The surface this binder covers on small ribosomal subunit protein uS19c is a small beta sheet with an open edge, together with a neighbouring helix and the loops around them. The binder is an antibody Fv. Every structure and binding outcome described here comes from computation rather than measurement.

Target: MARSLWKGPFIAHGIIKKTIFENYTQKNLVIKSYSRRSVILPQWVGFLFEVYNGRKFVSFVITEHMVHHKLGEFASTRKSALYVKT

Starting design: VH: EVQLVESGGALVQPGRSLRLSCAASGFDFSLYEMHWVRQAPGKGLEWVSGIDGDDGSTGYADSVKGRFTISRDNAKNSLYLQVNSLRAEDTALYYCVKNQYVIILPDLKIVIDSYWGQGTLVTVSS VL: DIVMTQFPLSLPVTPGEPASISCRSSQSLQILEGLDSLDWYLQKPGQSPQLLIYLASNRYSGVPDRFSGSGSGTDFTLKISRVEAEDVGVYYCMQSIPPITFGQGTRLEIK

Here is the predicted structure of the unmutated complex.
């Protein structure tokens, strides 16, 4: 059974995000994930993600249009027009 | 593999200008914050300037404000530092730096990625 | 700006013996409970600085376990349990609450 990202360890993530935002710009922070199946949450918009695609990490910034899609949708192609558009 | 290679350092007279370059490879350059850090001969490290990868926001140390300009060309994967009105105290080895905190999901472990180039030497003397 | 003060500035050590370097900040570096924005670098002769310890106590990848970091708030310590010849160089503490600042450096030498 897959754990909810917002009910388990993600409570700690929310606290860390709030504290880090007060002391660092979000541009100095990268979020790394090995999980291609994770659903993109609204709270992730604006963060730079590195997502593993089985061979290497692919980097992209989360946009509002990506919310509710899975991370792997944006890590399986070299360069997606989706993350270039606003 | 991340590589950062600086160039453009030279021996120049006070009041002159130089353009320092840093060629970056091994990562998606356009997305990442970049920095210049310098080290005067026999002295410690001093942060000089930073530029983000998103909106191009810049920051400068007080010692260089108004004289130095950081910029980037994402199409060329290159970071620049325009160093104007050079003074003797600007003599230093100038490093290009990629430095990011990383949160690893789902356990929220925090690590850091830190990469430094070999530096380019600027010498300002009459 | 946050001033970073290291001591000692010069540290001669006999190989095989422990070494300890202190770093003090002019303001708290705590960004979260148990998380302080202080990093330790080593600059070996003729090389670029390389990261040893991040966030006060975490060893960077590939760093031997004889290196350890401790401290919180404004007072931090880097320890080397048994100094080896390859540990010679200048050690810097760095804080990354903008603007980034460094300590003056501690020169570790074999006596």
């Amino acid at each position: 059974m897959a754990r909810s990202l917002w009910k388990g360890p993600f409570i700690a993530h929310g606290i860390i995000k709030k504290t880090i935002f007060e002391n660092y710009t979000q541009k100095n922070l990268v979020i790394k994930s090995y999980s291609r199946r994770s659903v993109i949450l609204p709270q992730w918009v604006g963060f730079l993600f590195e997502v593993y695609n089985g061979r290497k990490f692919v980097s992209f910034v989360i946009t509002e249009h990506m919310v509710h899609h899975k991370l792997g949708e944006f890590a399986s192609t070299r360069k997606s027009a989706l993350y270039v558009k606003t | 593999e991340v590589q950062l290679v600086e160039s453009g350092g030279a021996l120049v007279q006070p009041g002159r200008s130089l353009r320092l370059s840093c060629a970056a490879s091994g990562f998606d350059f356009s997305l990442y914050e970049m920095h210049w850090v310098r080290q005067a001969p026999g002295k410690g490290l001093e942060w000089v300037s930073g530029i983000d990868g998103d909106d191009g926001s810049t920051g400068y140390a007080d010692s260089v404000k108004g004289r130095f300009t950081i910029s980037r060309d994402n199409a060329k994967n290159s970071l620049y530092l325009q160093v104007n009105s050079l003074r003797a105290e600007d003599t230093a080895l100038y490093y290009c730096v990629k430095n990011q905190y990383v949160i690893i999901l789902p356990d929220l472990k925090i690590v850091i990625d830190s990469y430094w180039g070999q530096g380019t030497l600027v010498t300002v003397s009459s | 700006d946050i001033v970073m003060t290291q001591f000692p500035l010069s540290l001669p050590v006999t190989p095989g013996e422990p070494a300890s370097i202190s770093c003090r900040s002019s303001q708290s570096l705590q960004i979260l409970e148990g998380l302080d924005s202080l990093d330790w670098y080593l600059q070996k002769p003729g090389q670029s600085p390389q990261l040893l310890i991040y966030l006060a106590s975490n060893r960077y990848s590939g760093v031997p376990d004889r290196f350890s970091g401790s401290g919180s708030g404004t007072d931090f310590t880097l320890k080397i349990s048994r100094v080896e010849a390859e540990d010679v160089g200048v050690y810097y503490c760095m804080q990354s609450i903008p603007p980034i600042t460094f300590g003056q450096g501690t020169r570790l030498e074999i006596k």

Numbering runs sequentially along each chain, not by an antibody scheme. Binder residues are marked heavy or light, and unmarked residues belong to the target. At the start, heavy CDR-H3 lies along the sheet's edge, bonding backbone to backbone with Asn28, Val30 and Lys32. Heavy CDR-H1 covers Leu48 and Ser59, heavy CDR-H2 meets Lys27, and light CDR-L1 sits by Ile16 and Tyr24. Each round modifies the best design so far.

Round 1 is heavy Val102Met + heavy Leu105Phe, both in CDR-H3. The valine rests on Lys32, while the leucine touches Phe10, Ile31, Ser33 and Trp44 and bonds to the Lys32 backbone. The model says the pair weakens the interface, so it is dropped. No reliable pose emerges, though larger side chains may crowd the paired strands.

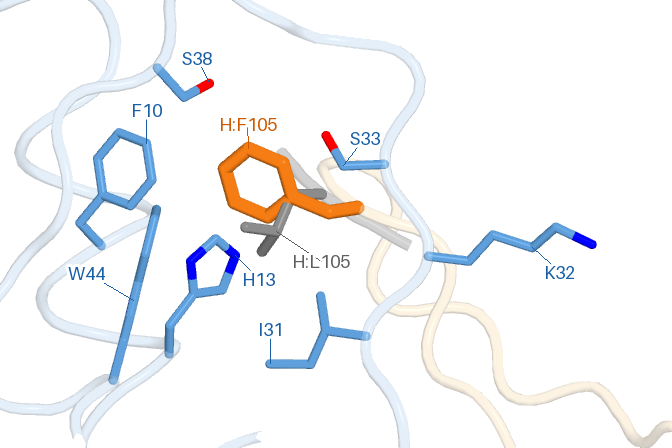
Heavy Leu105Phe near Phe10, Ile31, Ser33 and Trp44, with the old side chain gray, the new one orange and target residues blue. Dashes in these pictures mark polar contacts in a single prediction; the description keeps to bonds found in a majority of the models.

Round 2 is heavy Tyr32Asp + heavy Asp55Tyr. The CDR-H1 tyrosine lies on Val30 and Leu48 and hydrogen-bonds to Glu50 and Ser59, and the CDR-H2 aspartate forms a salt bridge with Lys27. The combination is a predicted loss for binding and is discarded. Its placement is uncertain, but it probably sacrifices the salt bridge while putting a negative charge near Glu50.

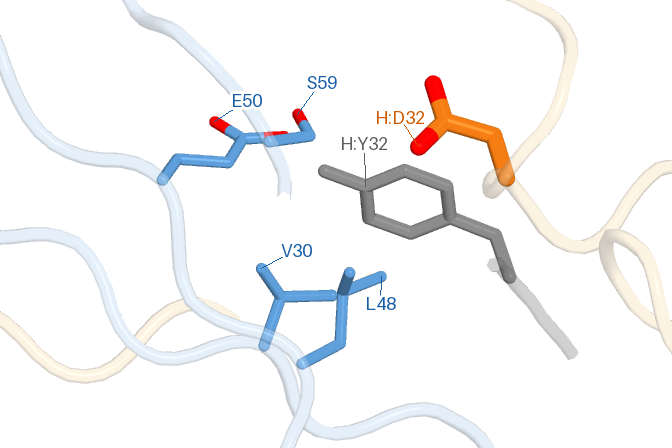
Heavy Tyr32Asp with Val30, Leu48, Glu50 and Ser59.

Round 3 is heavy Leu31Val + heavy Tyr32Ile + heavy Ile103Met + light Ser37Trp. The first two positions cover Leu48 and Ser59, heavy Ile103 touches Leu29 from within the paired strand, and the light serine hydrogen-bonds to Tyr24. Put simply, this binder is expected to stick less tightly, and it is set aside. Without a dependable structure, no single swap can be blamed.

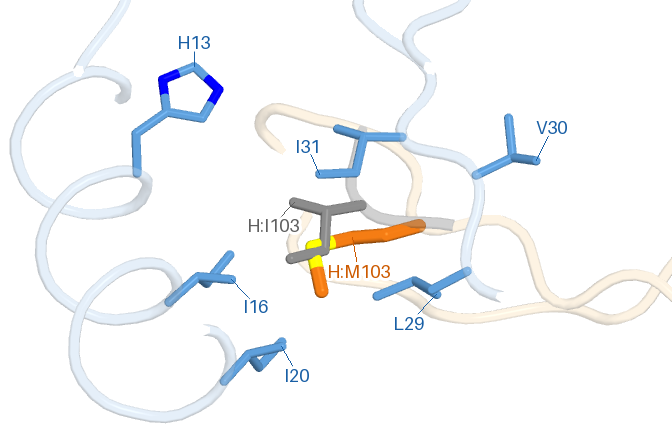
Heavy Ile103Met among Ile16, Ile20, Leu29 and Ile31.

Round 4 is heavy Gln100Leu + heavy Ile103Leu, at CDR-H3 positions that touch Val30 and Leu29 respectively. Once both are in the sequence, predicted affinity is lower, so the starting design stays. The variant cannot be placed with confidence, and contacts offer no explanation.

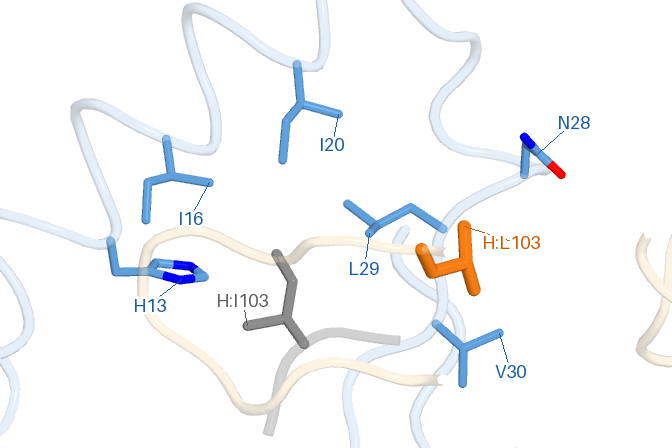
Heavy Ile103Leu, laid onto the earlier design's pose, near Ile16, Ile20 and Leu29.

Round 5 is heavy Gln100Arg + heavy Tyr101Arg. The glutamine touches Val30, and the tyrosine leans on Tyr24 while its backbone pairs with Asn28 and Val30. The model gives a weaker interface, and neither swap is kept. The pose is unresolved, but adjacent positive charges may suit this partly hydrophobic stretch near Lys27 poorly.

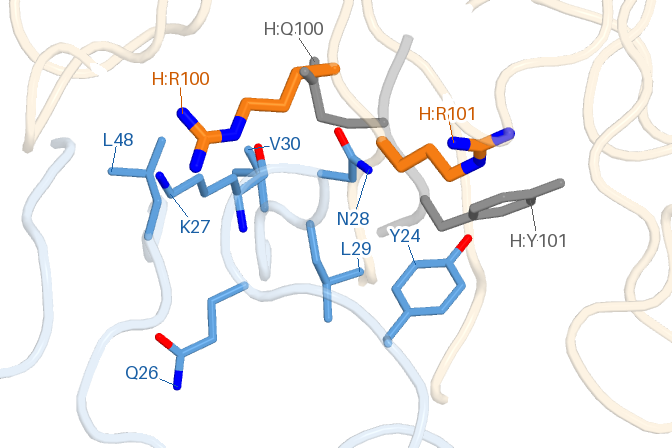
Heavy Gln100Arg + heavy Tyr101Arg with Tyr24, Lys27, Asn28, Leu29 and Val30.

Round 6 is heavy Tyr101Phe + light Ile31Leu. Both old residues touch Tyr24, and the CDR-L1 isoleucine also meets Asn23. The pair is computed to be roughly binding-neutral and is not adopted. The phenylalanine keeps Tyr24 and the backbone bonds and adds Leu29, while the leucine only grazes Thr19, Asn23 and Tyr24. The hydroxyl of heavy Tyr101 appears dispensable.

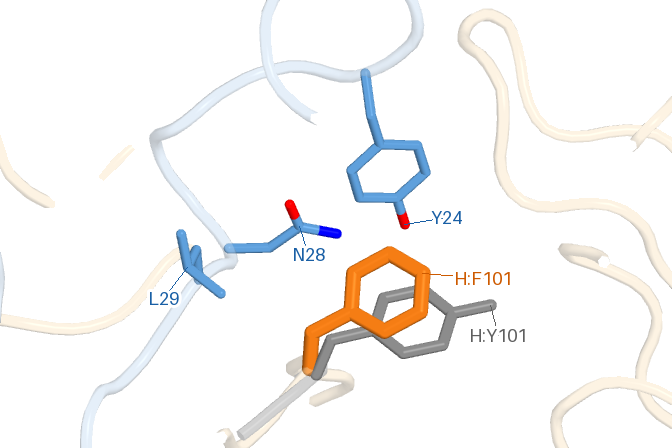
Heavy Tyr101Phe beside Tyr24, Asn28 and Leu29.

Round 7 is heavy Leu105Arg + light Ile31Ser. The leucine sits against Phe10, Ile31 and Trp44, and the light isoleucine against Asn23 and Tyr24. In short, the binder is predicted to hold less tightly, and the swaps are dropped. There is no trustworthy pose, but both plausibly give up hydrophobic packing.

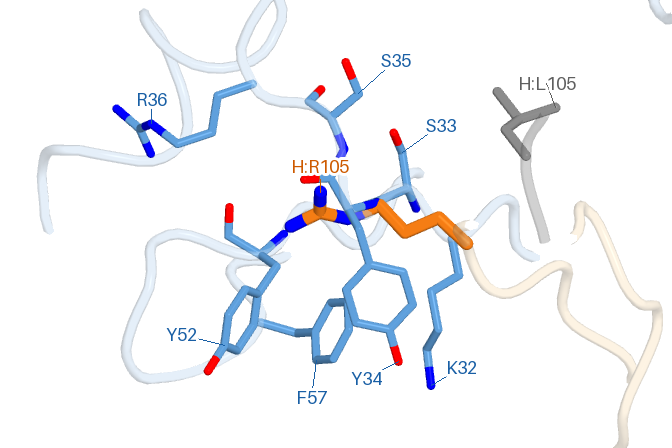
Heavy Leu105Arg, laid onto the earlier design's pose, near Lys32, Ser33, Tyr34 and Arg36.

Round 8 is heavy Leu31Gly + light Ile97Pro. The leucine covers Leu48 and Ser59, and the CDR-L3 isoleucine brushes Tyr24. With these in place, computed affinity falls, so the starting design remains. The new contacts are uncertain, though glycine may leave Leu48 uncovered and proline may reshape its loop.

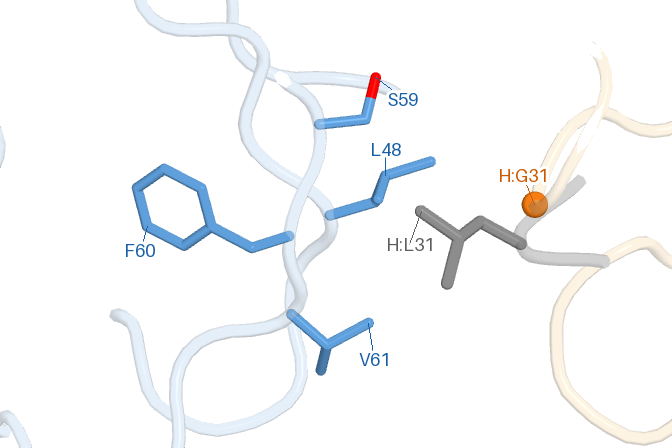
Heavy Leu31Gly with Leu48, Ser59, Phe60 and Val61.

Round 9 is heavy Asp54Arg + heavy Tyr101Ile. The CDR-H2 aspartate has no lasting target contact, and the tyrosine lies on Tyr24. The model says the pair greatly strengthens the interface, making this the best design so far. The arginine hydrogen-bonds to the Gly46 backbone and rests on Val61, while the isoleucine keeps the strand pairing and meets Leu29. The binder shifts, bringing heavy Ile103 onto Ile20 and Ile31 and easing heavy Glu33 away from Asn28. A new anchor and a better seated CDR-H3 may both contribute.

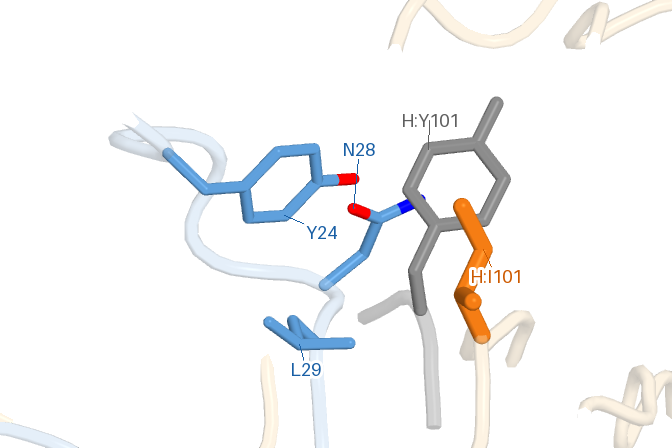
Heavy Tyr101Ile beside Tyr24, Asn28 and Leu29.

Round 10 is heavy Glu33Leu + heavy Ile103Leu. The CDR-H1 glutamate now only skims Lys27 and Asn28, and the isoleucine touches Ile20, Leu29 and Ile31. The pair is a predicted gain for binding and is carried forward. Heavy Leu33 and heavy Ile101 both settle against Asn28, and heavy Leu103 reaches Ile16, Phe21 and Ile31 with its backbone bonds intact. Closer packing is the likely benefit. Heavy Ile103Leu is also part of the losing pair in round 4, so its value may depend on the pose or the accompanying swap.

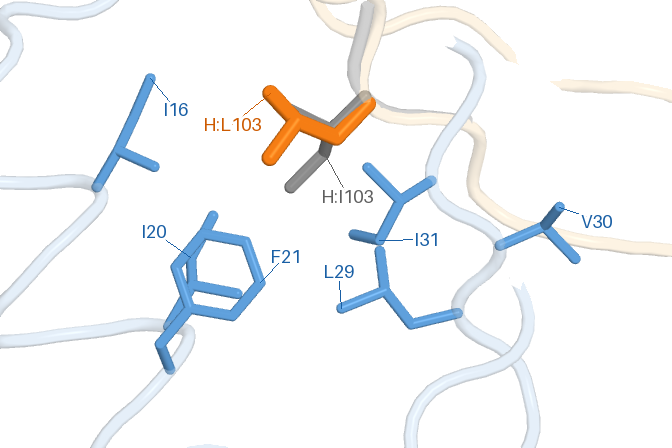
Heavy Ile103Leu among Ile16, Ile20, Phe21, Leu29 and Ile31.

Round 11 is heavy Asp55Leu + light Tyr54Ile. The aspartate pairs with Lys27, and the framework tyrosine just reaches Gly8. Put simply, the modelled binder sticks less tightly, and the swaps are not kept. The leucine hardly meets Lys27 and the isoleucine has no stable contact. In a shifted pose, heavy Leu108 leaves His13 and Ile16, and heavy Ile110 leaves Ile11. The missing salt bridge is a plausible cause.

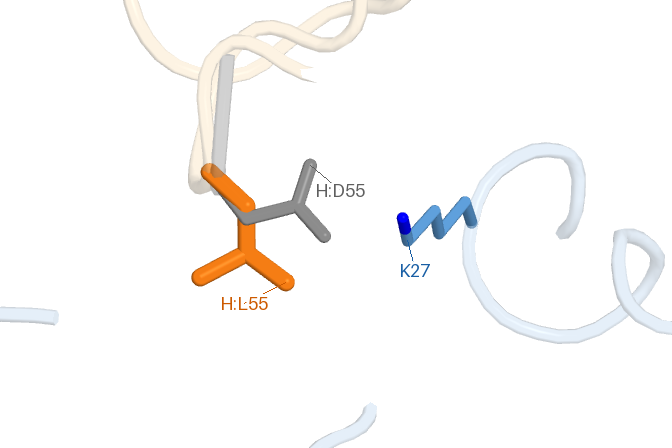
Heavy Asp55Leu by Lys27, with the old binder laid onto the new pose.

Round 12 is heavy Tyr32Thr + heavy Arg54Trp + heavy Leu103Val + light Leu32Tyr. The tyrosine bonds to Glu50 and Ser59, and the arginine to Gly46. The heavy leucine touches Ile16, Phe21 and Ile31, and the light one Ile11, Thr19 and Ile20. Once these are in, expected affinity is lower, so the round 10 design stays.

As the pose moves, the threonine loses contact and the valine packs only against Leu29, though its backbone stays paired. The tryptophan spreads over Gln26, Lys27, Leu48 and Val61, and the new tyrosine meets Ile11, Gly14 and Ile15. These and other gains, including a salt bridge from heavy Asp52 to Lys27, apparently do not repay the losses.

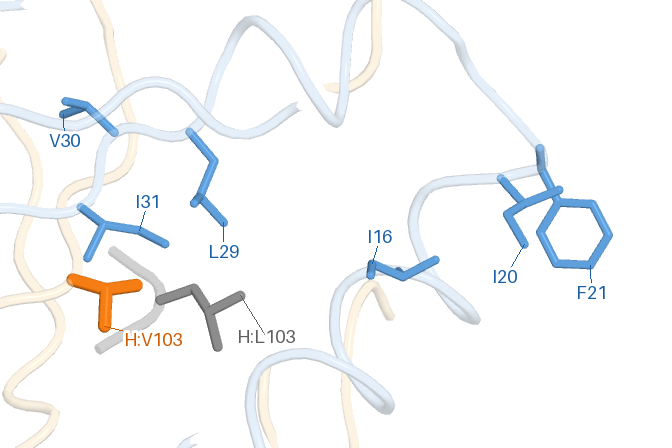
Heavy Leu103Val among Ile16, Phe21, Leu29 and Ile31.

Round 13 is heavy Ser57Pro + heavy Val102Pro. The CDR-H2 serine hydrogen-bonds to Lys27, and the valine rests on Lys32. According to the model the interface is far weaker, and the pair is rejected. No convincing pose results. Proline cannot replace the serine hydroxyl, and in the middle of the CDR-H3 strand it probably distorts the pairing.

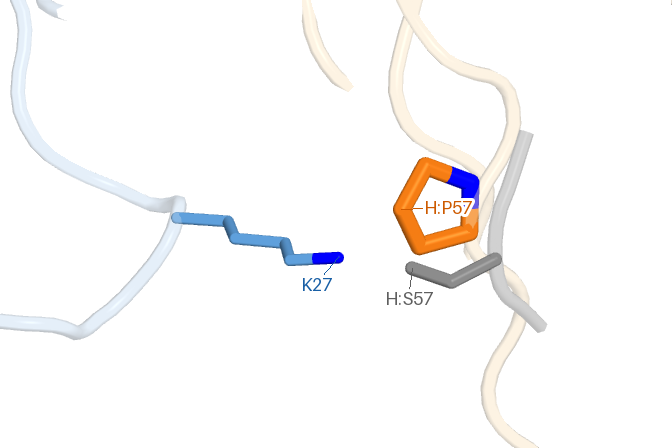
Heavy Ser57Pro, laid onto the earlier design's pose, by Lys27.

Round 14 is heavy Tyr32Ser + heavy Asp55Ser + heavy Leu105Ile + light Ser61Tyr. The tyrosine spans Val30, Leu48, Glu50 and Ser59, and the aspartate holds Lys27. The leucine touches Ile31 and pairs with the Lys32 and Tyr34 backbone, while the CDR-L2 serine has no regular partner. The set is a large predicted loss for binding and is dropped.

Neither new serine engages the target, nor does the new tyrosine, and heavy Ser57 also lets go of Lys27. The isoleucine touches Ile31, Ser33 and Trp44 but lacks the Tyr34 bond. Stripping contacts from the sheet face and Lys27 together is the likeliest cost.

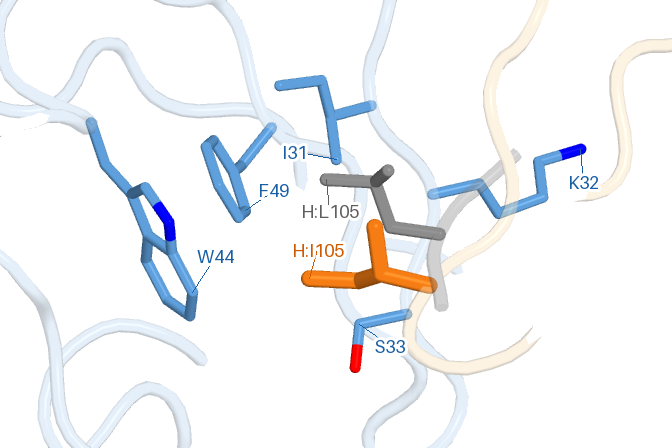
Heavy Leu105Ile with Ile31, Lys32, Ser33, Trp44 and Phe49.

Round 15 is heavy Ile101Thr + heavy Asp107Ser + light Leu55Ser + light Ser61Asn. The isoleucine packs against Asn28 and Leu29 within the paired strand, and the CDR-H3 aspartate brushes Trp6 and Phe10. In CDR-L2, the leucine touches Pro9 and the serine is free. In plain terms, the binder is predicted to stick far less tightly, and nothing is kept. The threonine loses the backbone bonds and ends up on Lys32, while the other new residues make no lasting contact. Heavy Leu103 also leaves Ile31, suggesting that the strand has slipped.

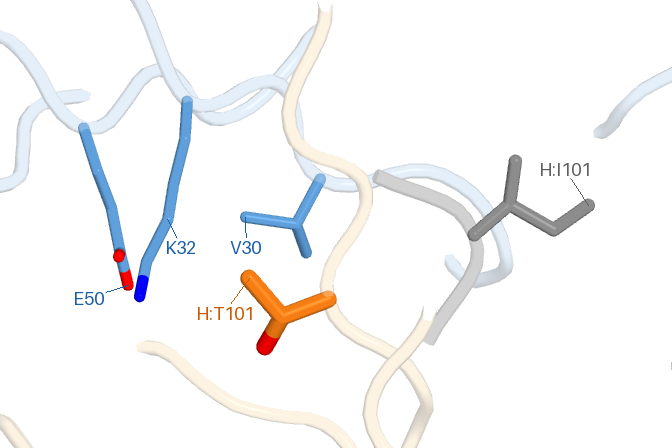
Heavy Ile101Thr near Val30, Lys32 and Glu50, with the old binder laid onto the new pose.

Round 16 is heavy Ile101Val + heavy Leu103Arg. Both old residues pair with the sheet's edge, with the isoleucine on Asn28 and Leu29 and the leucine among Ile16, Phe21 and Ile31. With both swaps in, computed affinity is much lower, and they are discarded. The binder moves and both positions lose their backbone bonds. The valine touches Asn28 and Val30, while the arginine lies on Val30 and forms a salt bridge with Glu50. The hydrophobic patch probably cannot house a charge, and the new bridge seems poor compensation.

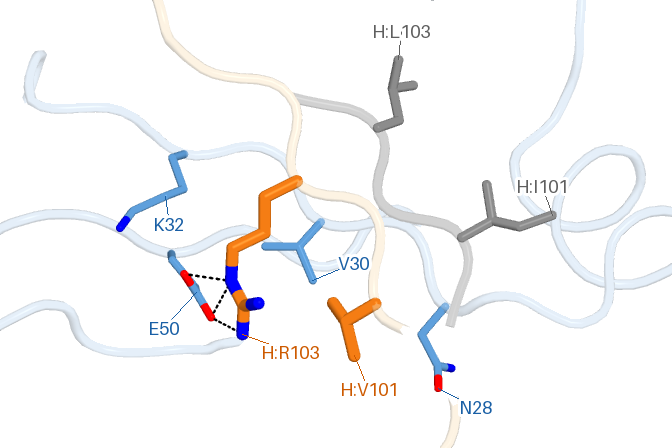
Heavy Ile101Val + heavy Leu103Arg near Asn28, Val30, Lys32 and Glu50, with the old binder laid onto the new pose.

Round 17 is heavy Ile101Phe + heavy Lys109His. The isoleucine sits on Asn28 and Leu29, and the CDR-H3 lysine skims Trp6, Gly8 and Pro9. The pair is about binding-neutral in the prediction, so the round 10 design stands. The phenylalanine reproduces the isoleucine's packing and backbone bonds, and the histidine has no consistent contact. As in round 6, there seems to be room for a ring at heavy position 101.

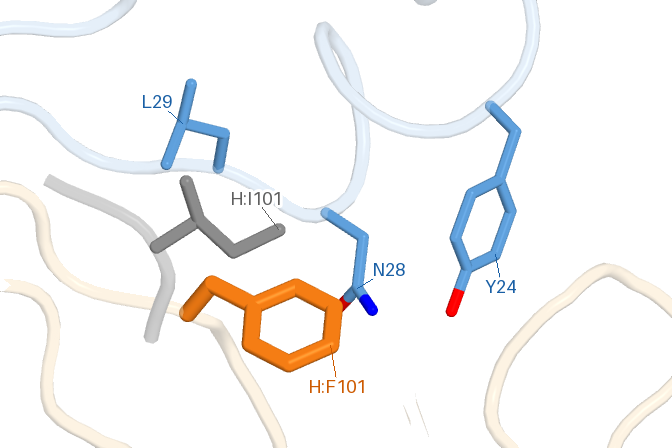
Heavy Ile101Phe beside Tyr24, Asn28 and Leu29.

Round 18 is heavy Asn99Tyr + heavy Pro106Glu + heavy Ile110Leu + light Ile97Val. In CDR-H3, the asparagine grazes Asn28, the proline has no stable contact, and the isoleucine touches Ile11 and bonds to the Pro9 backbone. The light isoleucine brushes Gln26. Put simply, the set is predicted to make the binder stick more tightly, and it is kept.

The glutamate lies along Ser33, Tyr34 and Ser35, hydrogen-bonding to Ser33 and to the backbone of the other two. The tyrosine and valine remain marginal, and the leucine trades the old contacts for a faint touch on Ile20 and Leu29. Elsewhere, heavy Leu33 and heavy Asp52 engage Lys27, while heavy Asp113 comes near the like-charged Glu50. The glutamate's bonds are the most plausible source of the gain, though no variant isolates them.

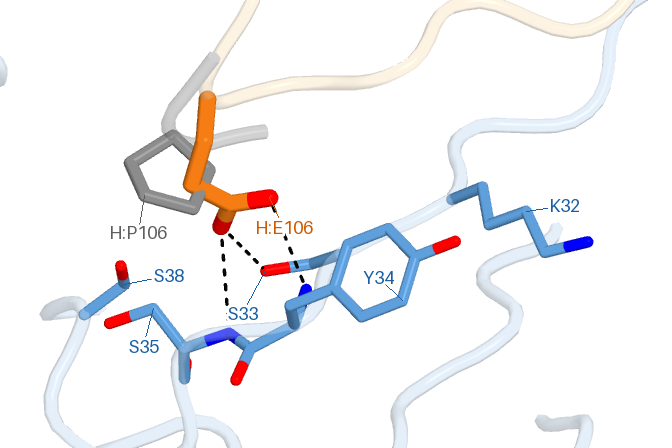
Heavy Pro106Glu with Lys32, Ser33, Tyr34, Ser35 and Ser38.

The round 18 design is the best overall and is predicted to bind far better than the start. It carries heavy Glu33Leu + heavy Asp54Arg + heavy Asn99Tyr + heavy Tyr101Ile + heavy Ile103Leu + heavy Pro106Glu + heavy Ile110Leu + light Ile97Val.

Final design: VH: EVQLVESGGALVQPGRSLRLSCAASGFDFSLYLMHWVRQAPGKGLEWVSGIDGRDGSTGYADSVKGRFTISRDNAKNSLYLQVNSLRAEDTALYYCVKYQIVLILEDLKLVIDSYWGQGTLVTVSS VL: DIVMTQFPLSLPVTPGEPASISCRSSQSLQILEGLDSLDWYLQKPGQSPQLLIYLASNRYSGVPDRFSGSGSGTDFTLKISRVEAEDVGVYYCMQSVPPITFGQGTRLEIK

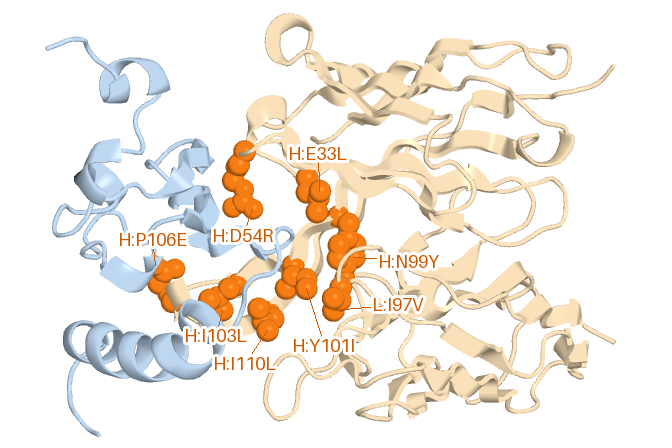
The whole final complex, with the target pale blue, the binder pale orange and side chains that differ from the start as orange spheres.

The predictions favor a binder that extends the target's sheet, with heavy positions 101, 103 and 105 bonded to the backbone of Asn28, Val30 and Lys32. These positions suit hydrophobic side chains: isoleucine or phenylalanine at heavy 101 against Leu29, leucine at heavy 103 between the helix and Ile31, and leucine at heavy 105 toward Trp44. Around that strand, they favor heavy Leu31 and heavy Tyr32 over Leu48 and Ser59, heavy Leu33 on Asn28, and heavy Arg54 reaching Gly46. They also favor heavy Asp52, heavy Asp55 and heavy Ser57 around Lys27, and heavy Glu106 at the loop following Ser33.

Because the swaps come in groups, each preference is an inference. With that limit, the predictions argue against arginine or proline within the paired strand, small side chains at heavy 101, trimming heavy Leu31 or heavy Tyr32, and removing the acid at heavy 55.